# Mutating an antibody Fv against an Enterococcus faecium antitoxin

Target, a ribbon-helix-helix antitoxin from Enterococcus faecium: MVVNKEKVRKYVTLKIASVEYLEKRAKEEEKTRGKKVTVSELLEELIESDQTIRRAFTNRSVKS

Starting Fv: VH: QVQLQQSGAELVRAGSSVKMSCKASGYISRGILFNWVKQRPGQGLEWIGYILYLLGQTSYNEKFKGKTTLTVDRSSSTAYMQLRSLTSEDAAVYFCARIEVDEDDDHYTPFDSWGQGTTLTVSS VL: DIQMTQTTSSLSASLGDRVTISCRASQDTSNNINWYQQKPDGTVKLLIYYSSNLSSGVPSRFSGSGSGTDYSLTISNLEHEDIATYFCQQNGYNKITFGGGTKLEIK

Predicted starting complex, target first:
Amino acid sequence: MVVNKEKVRKYVTLKIASVEYLEKRAKEEEKTRGKKVTVSELLEELIESDQTIRRAFTNRSVKS
Amino acid sequence: QVQLQQSGAELVRAGSSVKMSCKASGYISRGILFNWVKQRPGQGLEWIGYILYLLGQTSYNEKFKGKTTLTVDRSSSTAYMQLRSLTSEDAAVYFCARIEVDEDDDHYTPFDSWGQGTTLTVSS
Amino acid sequence: DIQMTQTTSSLSASLGDRVTISCRASQDTSNNINWYQQKPDGTVKLLIYYSSNLSSGVPSRFSGSGSGTDYSLTISNLEHEDIATYFCQQNGYNKITFGGGTKLEIK
């Protein structure tokens, strides 16, 4: 299901504990930021965080 | 250009804790990692750990895991480092430095900005 | 755990000289080596990143080279403002280590 030109909807199966963690973490972020934080936004930020860390610390070959 | 301003010198009693700050000014991207580096008098540089600005993920040098806690405050663009159970071995200058991940192909990420350092003295 | 070794802890040279500071890694770093300058007042700045790239605003008399485990920083036409300690550094696999530093003095 396409949400807009840059996003699509995908259904996933997660452990119950994982879903509970995401919901709890989103509520914590909401308190910190003072605005609604959805599980989808949190997942996007977790992905962005992993990409940032990998780019910062991954050994790289010389660009050719 | 981002500049890092660190809190002032600290004189703290052995056995207590200290918390020092590193405030970023200028443009703050979500991909900034704040790193902390220790330098004892007359010695080299020792990496302590980093904290990712976006969600506060941390990584620590094993030597510092029980000693150090890193946090960020996104409302003030400030990273913090707390040192606990201070001893004379903790007396040093502490630098913050940033890694900013570039979205372009040349995204190798040195410590491209350094704070001025915070001197910690530990008294008995 | 990658060890970074700068075997020369102190180096003395004359104005106008060309000096080379060496850095050896305990294993292949694939050019993920950076060089920093620490002035006598304690301030630190980036000189060279990814083995050979000159950081913005750094004079072209600084250059970096090397591959595998052996890297070097070269300073041509040495000036008084180059009195400093020079550190190599690697970052990979979520781990950062520095060389022990090489202090450069002018005779």
């Amino acid at each position: 299901m396409v949400v807009n030109k840059e996003k699509v909807r995908k259904y996933v199966t997660l452990k119950i504990a994982s879903v509970e963690y995401l919901e709890k973490r989103a509520k914590e972020e909401e308190k910190t930021r003072g605005k609604k934080v959805t599980v989808s936004e949190l997942l996007e930020e977790l992905i962005e965080s992993d990409q940032t860390i990998r780019r910062a610390f991954t050994n790289r070959s010389v660009k050719s | 250009q981002v500049q890092l301003q660190q809190s002032g010198a600290e004189l703290v009693r052995a056995g207590s804790s200290v918390k020092m700050s590193c405030k970023a000014s200028g443009y703050i991207s979500r991909g900034i990692l704040f790193n902390w580096v220790k330098q004892r008098p007359g010695q080299g540089l020792e990496w302590i750990g980093y904290i990712l600005y976006l969600l506060g993920q941390t990584s620590y040098n094993e030597k510092f895991k029980g000693k150090t806690t890193l946090t960020v405050d996104r409302s003030s663009s400030t990273a913090y480092m707390q040192l606990r159970s201070l001893t004379s071995e903790d007396a040093a200058v502490y630098f913050c430095a940033r890694i900013e991940v570039d979205e372009d192909d040349d995204h190798y990420t040195p410590f491209d900005s350094w704070g001025q350092g915070t001197t910690l003295t530990v008294s008995s | 755990d990658i060890q970074m070794t700068q075997t020369t802890s102190s180096l003395s040279a004359s104005l106008g000289d060309r000096v080379t500071i060496s850095c050896r890694a305990s294993q292949d770093t694939s050019n993920n080596i950076n060089w920093y300058q620490q002035k006598p007042d304690g301030t630190v700045k980036l000189l060279i990143y990814y083995s050979s790239n000159l950081s913005s605003g750094v004079p072209s008399r600084f250059s970096g080279s090397g591959s595998g485990t052996d890297y070097s920083l070269t300073i041509s036409n040495l000036e008084h403002e180059d009195i400093a300690t020079y550190f190599c550094q690697q970052n990979g696999y979520n781990k950062i280590t520095f060389g022990g530093g090489t202090k450069l003095e002018i005779k």

The site ran from a helical, acid-rich face (E45, E48) past I53, A56 and F57 into a loop carrying R60. CDR-H1 and CDR-H2 covered the acidic end, CDR-H3 lay by R55, and both chains surrounded F57. Every structure and binding outcome here was predicted, not measured.

Binder residues are marked heavy or light, and unmarked residues belong to the target. Numbering is sequential along each chain, with no antibody scheme. Each mutant was built on the incumbent, the best design up to that point.

## The helical face and the R60 loop

The heavy L52H mutant underperformed the incumbent in predicted binding. The leucine had rested against S49 and I53, so a polar ring probably suited the spot poorly, though the mutant could not be placed reliably enough to check.

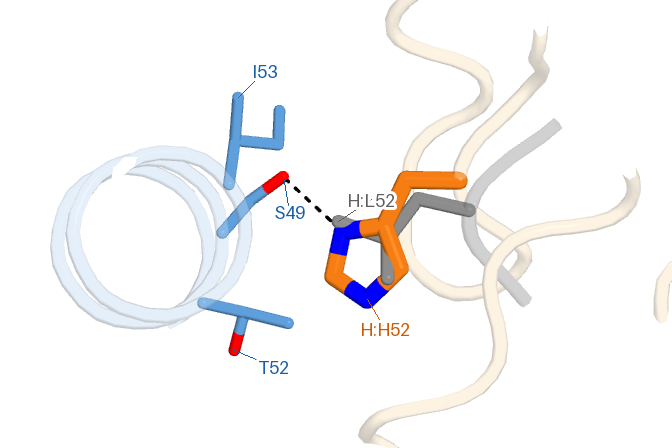
Heavy L52H is shown with the old side chain in gray, the new one in orange, and target S49, T52 and I53 in blue. Only one of the repeated predictions is pictured each time, with dashes for its possible hydrogen bonds; the discussion ignores those that don't recur across predictions.

After heavy G31H, the binder was predicted to hold on about as tightly as the incumbent. Glycine had only grazed T52, while histidine lay against E48 and hydrogen-bonded to it. A possible offset was that heavy E103 now sat near the like-charged E48. Ties were not carried forward.

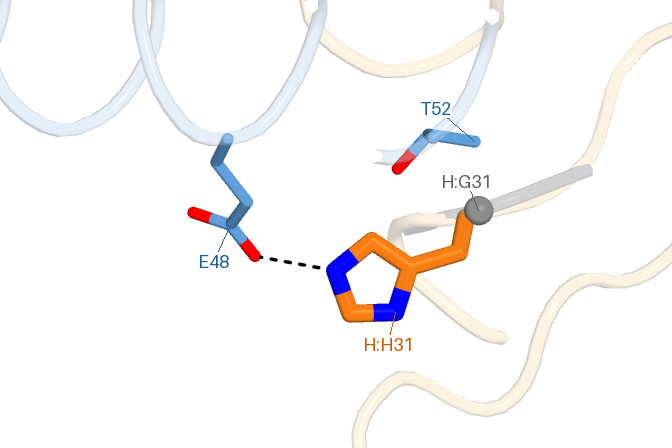
Heavy G31H is shown beside target E48 and T52.

Light N32H + light Y50D left predicted affinity unchanged. Two glancing contacts became a hydrogen bond and a salt bridge to R60, respectively. Elsewhere, heavy Y108 gained a hydrogen bond to the A56 backbone and light Y93 lost its backbone bond to F57.

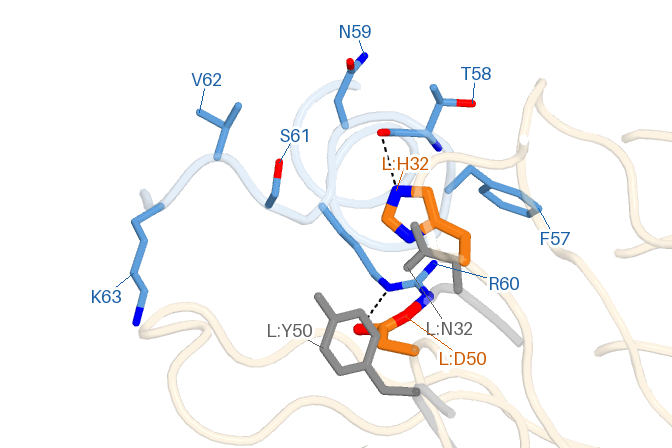
Light N32H + light Y50D is shown along the target stretch from F57 to K63.

Light N32D + light K95I was neutral for modelled binding. Aspartate turned a faint contact into a salt bridge with R60, and light position 95 still only brushed F57. Pairing with R60 again bought nothing, perhaps because water competes well for a charge on a loop.

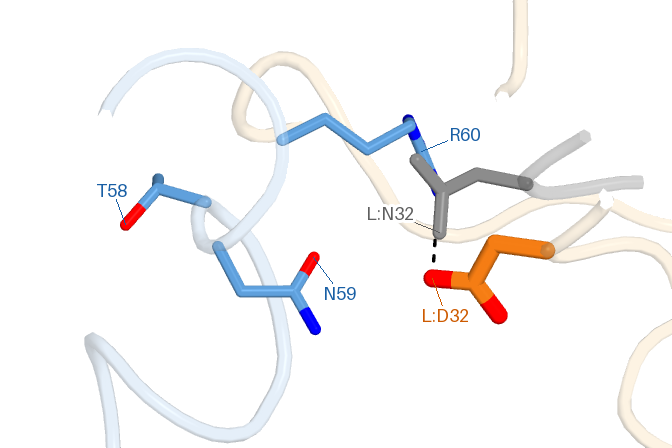
Light N32D is shown with target T58, N59 and R60.

The light N32T + light I96Y mutant fell short of the incumbent in predicted binding. Threonine lost the faint loop contacts. Tyrosine met F57 as isoleucine had, but heavy L33 and light Y93 lost their contacts with that residue. Crowding is plausible, although neither mutation was tested alone.

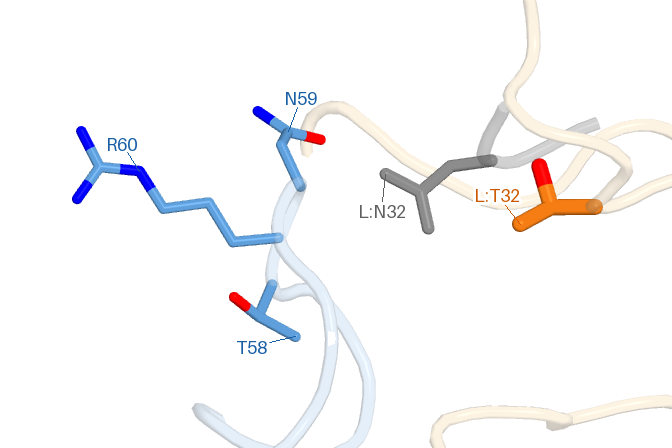
Light N32T is shown near target T58, N59 and R60.

With heavy G31Y + heavy L55H, the predicted grip was looser than the incumbent's. Tyrosine added packing against E48 and T52 and a hydrogen bond to E48. Histidine bonded to R25 and E45 but gave up leucine's contact with L42, and heavy L54 came off E48. Lost packing may have outweighed the new bonds, but the two mutations cannot be separated.

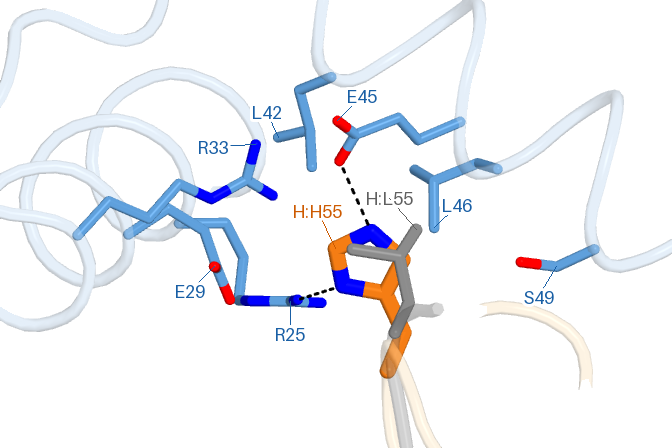
Heavy L55H is shown among target R25, E29, L42, E45 and L46.

## CDR-H3 and the neighboring loops

Heavy E103F raised predicted affinity and replaced the starting design as the incumbent. Glutamate had made no lasting contact, whereas phenylalanine lay across Q51, T52 and R55. Heavy D106 also gained a salt bridge to R55. Polar side chains have carbon stretches that a ring can cover, which probably helped, as may removing an acid near an acidic face.

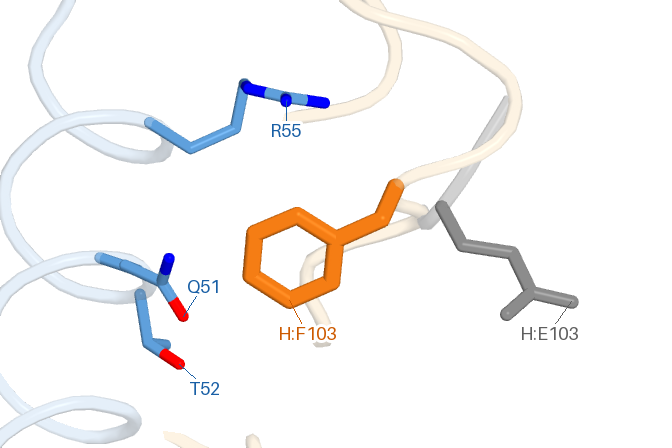
Heavy E103F is shown with target Q51, T52 and R55.

The computed effect of light N91Q was neutral. The longer amide kept the hydrogen bond to the A56 backbone and reached F57, while heavy T109 lost its packing against A56.

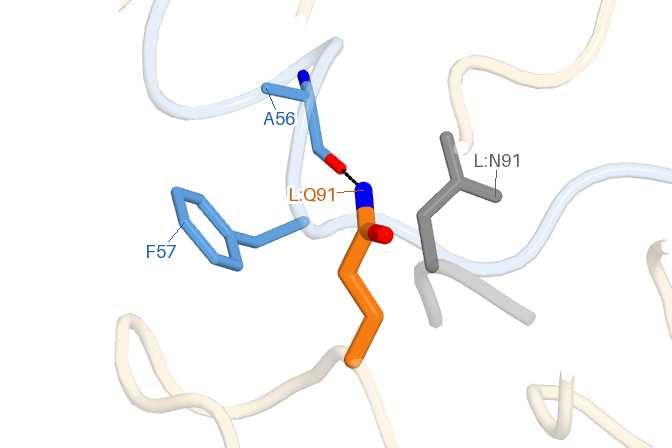
Light N91Q is shown beside target A56 and F57.

The heavy L55E + heavy D105W mutant trailed the incumbent by a wide margin in predicted binding, and gave no trustworthy pose. Leucine had nestled against L42, E45 and L46, where glutamate would face both nonpolar surface and a like charge. Heavy D105 had lacked a stable contact, but the bulky tryptophan could also have contributed.

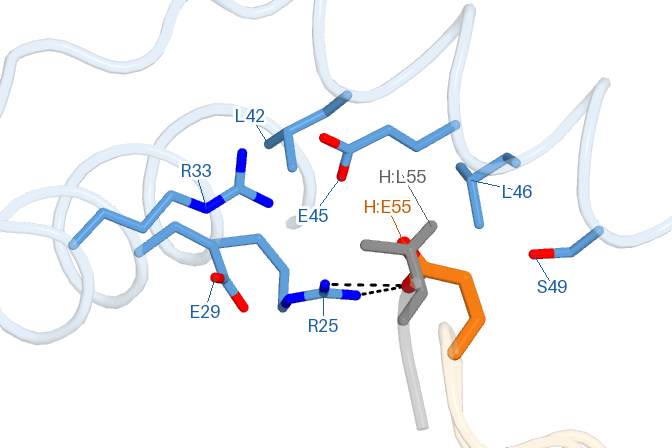
Heavy L55E is shown among target R25, L42, E45 and L46.

After heavy T109D, the binder was expected to hold on more loosely than the incumbent. Threonine had sat against R55 and A56, and aspartate found no steady partner. Bringing an unpaired charge to the interface may have been the cost.

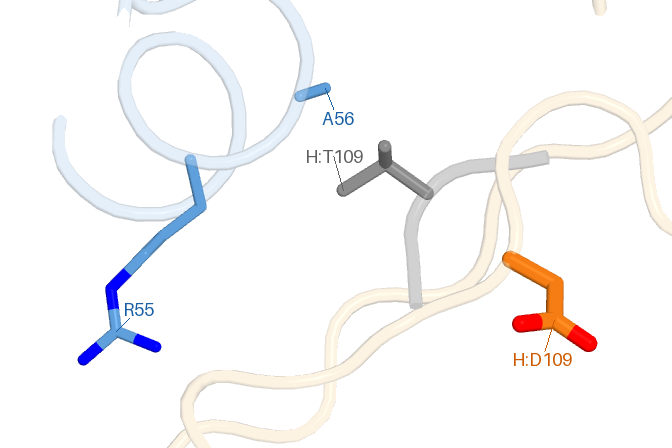
Heavy T109D is shown with target R55 and A56.

Heavy L33F kept predicted affinity where it was. Leucine had touched F57, and the ring also reached T52, I53 and A56. Losses elsewhere, including the salt bridge from heavy D106 to R55, may have cancelled the extra packing.

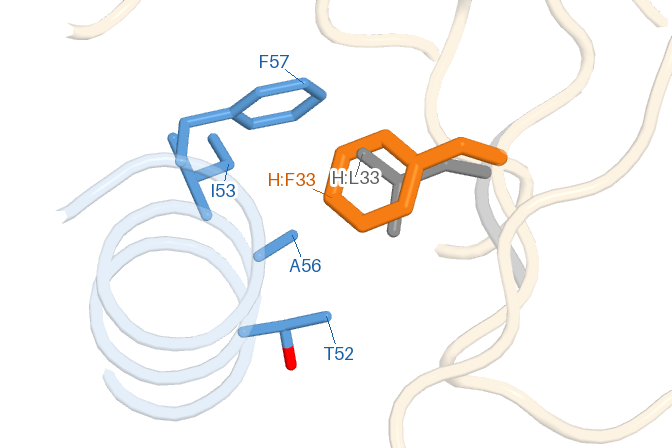
Heavy L33F is shown with target T52, I53, A56 and F57.

Heavy H107D was unfavorable for modelled binding. Histidine had made no persistent contact and aspartate merely skimmed R55, so the effect was probably indirect. Heavy D106 lost its bridge to R55 and heavy T109 left A56, suggesting that another acid disturbed an already acidic loop.

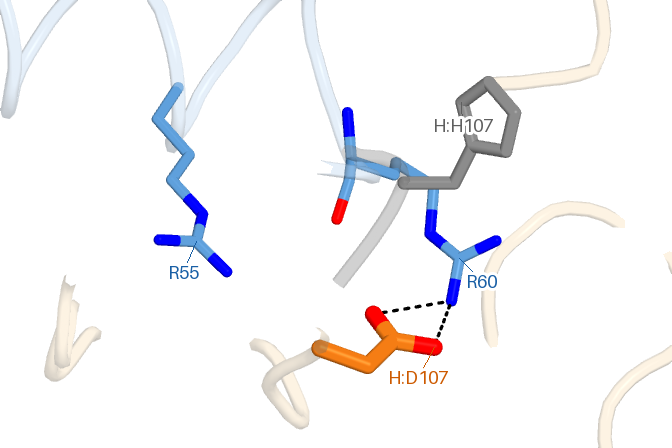
Heavy H107D is shown near target R55 and R60, with the old binder laid onto the new pose.

## Along the helix from E48 to A56

The heavy G31R mutant outperformed the incumbent in predicted binding and took its place. Where glycine had hardly reached T52, arginine lay along E48 and T52 and formed a salt bridge with E48. Heavy F103 shifted from R55 to E48, and heavy D106 lost its bridge. Since histidine had only tied on the starting design, reach and a full positive charge may have mattered.

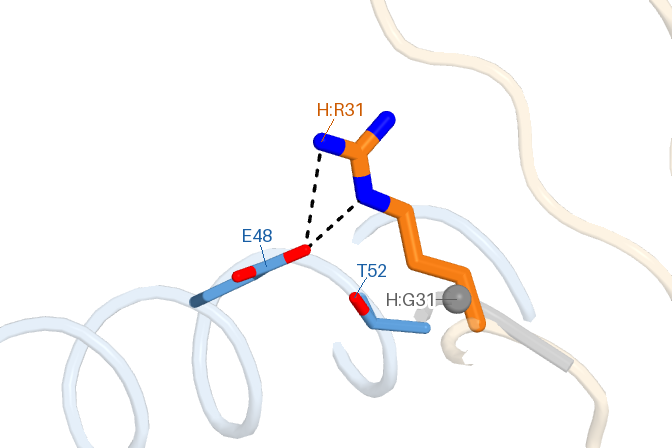
Heavy G31R is shown beside target E48 and T52.

After heavy T109D + light N91Q, the binder was predicted to hold on more tightly, and this mutant became the incumbent. Aspartate traded threonine's contacts with A56 for a salt bridge to R55, while glutamine preserved the light chain's bond to the A56 backbone. Heavy F103 returned to R55, and heavy I99 met F57.

Singly, the aspartate had lost and the glutamine had tied, but both tests preceded heavy G31R. The gain could therefore reflect the pairing, the new background or both.

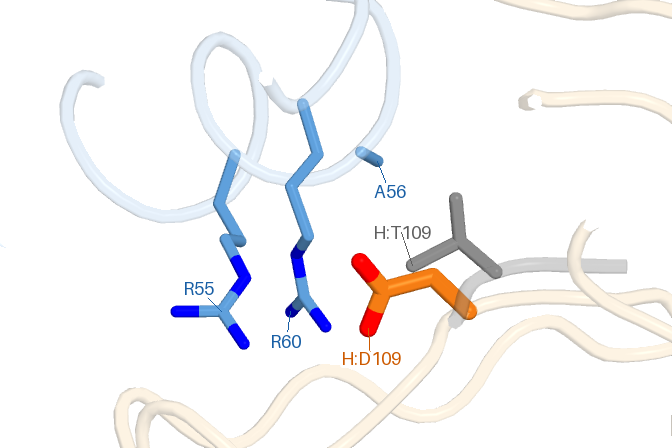
Heavy T109D is shown with target R55, A56 and R60.

## Around I53 and F57

Heavy Q57R made no real difference to predicted affinity. A hydrogen bond to S49 gave way to a salt bridge with D50 and packing against I53, apparently an even exchange.

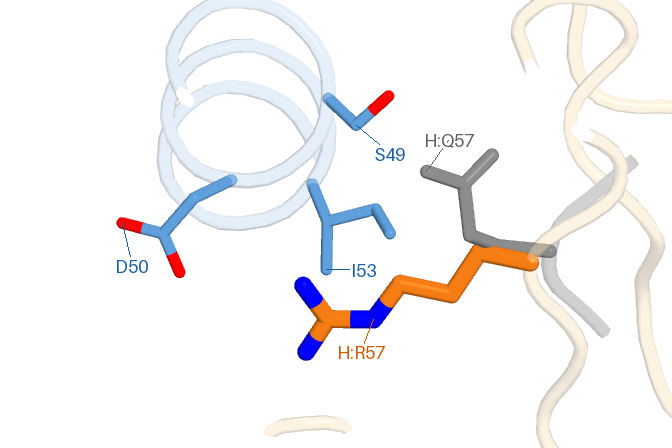
Heavy Q57R is shown with target S49, D50 and I53.

Heavy R31Y + heavy Y50R was strongly unfavorable for computed binding. The new tyrosine still touched E48 but lost the salt bridge and the T52 contact. The new arginine lay against I53 and F57 as the old ring had, bringing a charge to a nonpolar patch.

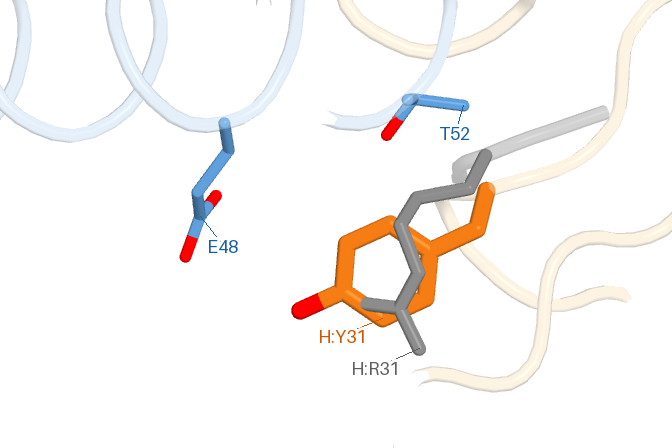
Heavy R31Y is shown beside target E48 and T52.

The heavy Y50R single mutant fell far below the incumbent in predicted binding, so this mutation was enough for a large loss without heavy R31Y. Contact with I53 and F57 persisted, but heavy R31 came off T52 and heavy R74 lost its bridge to E29. A flexible, charged chain was probably a poor substitute for an aromatic ring, even with the same neighbors.

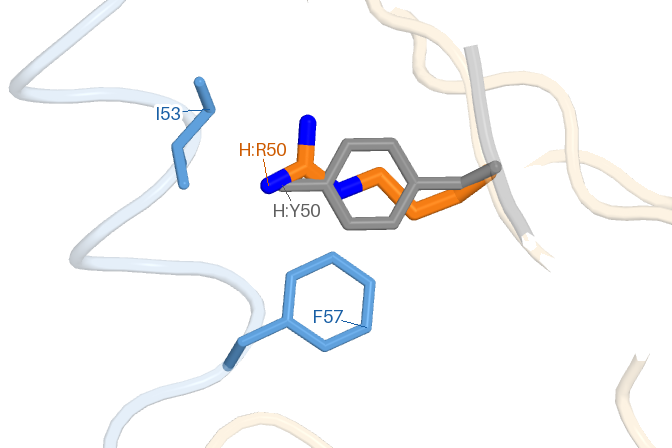
Heavy Y50R is shown with target I53 and F57.

With heavy H107M + light N94I, the modelled hold was weaker than the incumbent's. Methionine kept the backbone hydrogen bonds to R55 and R60, while isoleucine replaced a backbone bond to F57 with packing. Several other CDR-H3 backbone bonds were lost or rearranged, which may explain the drop, though neither mutation can be singled out.

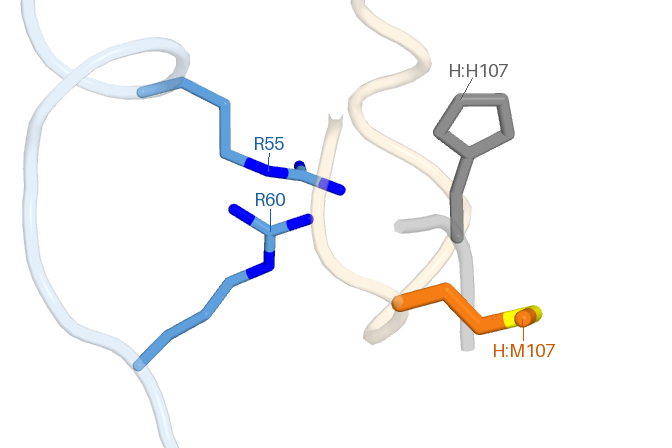
Heavy H107M is shown near target R55 and R60.

## What the site asks of a binder

The best design carried heavy G31R + heavy E103F + heavy T109D + light N91Q. It was predicted to bind far better than the start, with moderate confidence in the modelled interface.

Final Fv: VH: QVQLQQSGAELVRAGSSVKMSCKASGYISRRILFNWVKQRPGQGLEWIGYILYLLGQTSYNEKFKGKTTLTVDRSSSTAYMQLRSLTSEDAAVYFCARIEVDFDDDHYDPFDSWGQGTTLTVSS VL: DIQMTQTTSSLSASLGDRVTISCRASQDTSNNINWYQQKPDGTVKLLIYYSSNLSSGVPSRFSGSGSGTDYSLTISNLEHEDIATYFCQQQGYNKITFGGGTKLEIK

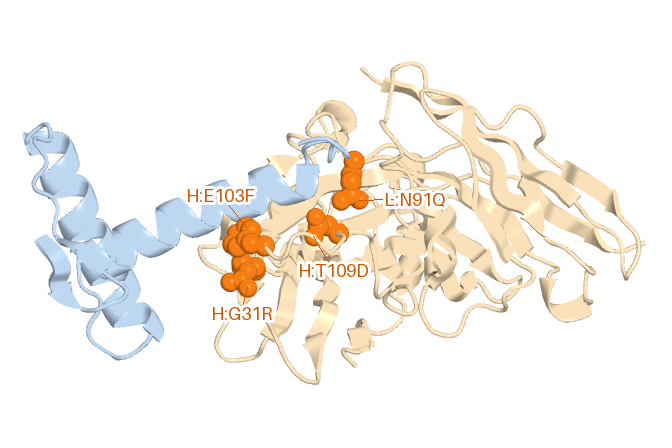
The final complex is shown with the target in pale blue, the binder in pale orange, and side chains that differ from the start as orange spheres.

The predictions favor positive charge facing E45 and E48, supplied by heavy R30 and heavy R31. Next to that, they favor nonpolar packing: leucines at heavy 52 and 55, an aromatic ring at heavy 50 against I53 and F57, and another at heavy 103 across Q51, T52 and R55. Heavy L33, heavy I99 and light I96 complete the surround of F57. Aspartate at heavy 109 was favored only where it paired with R55, alongside light Q91 and heavy R31.

They argue against histidine at heavy 52, arginine at heavy 50 and unpaired acids added to CDR-H3. Less certainly, since the evidence came from double mutants, they also discourage polar residues at heavy 55 and extra bulk at light 96. New salt bridges to R60 or D50 brought no predicted gain, so an added contact should always be weighed against what shifts around it.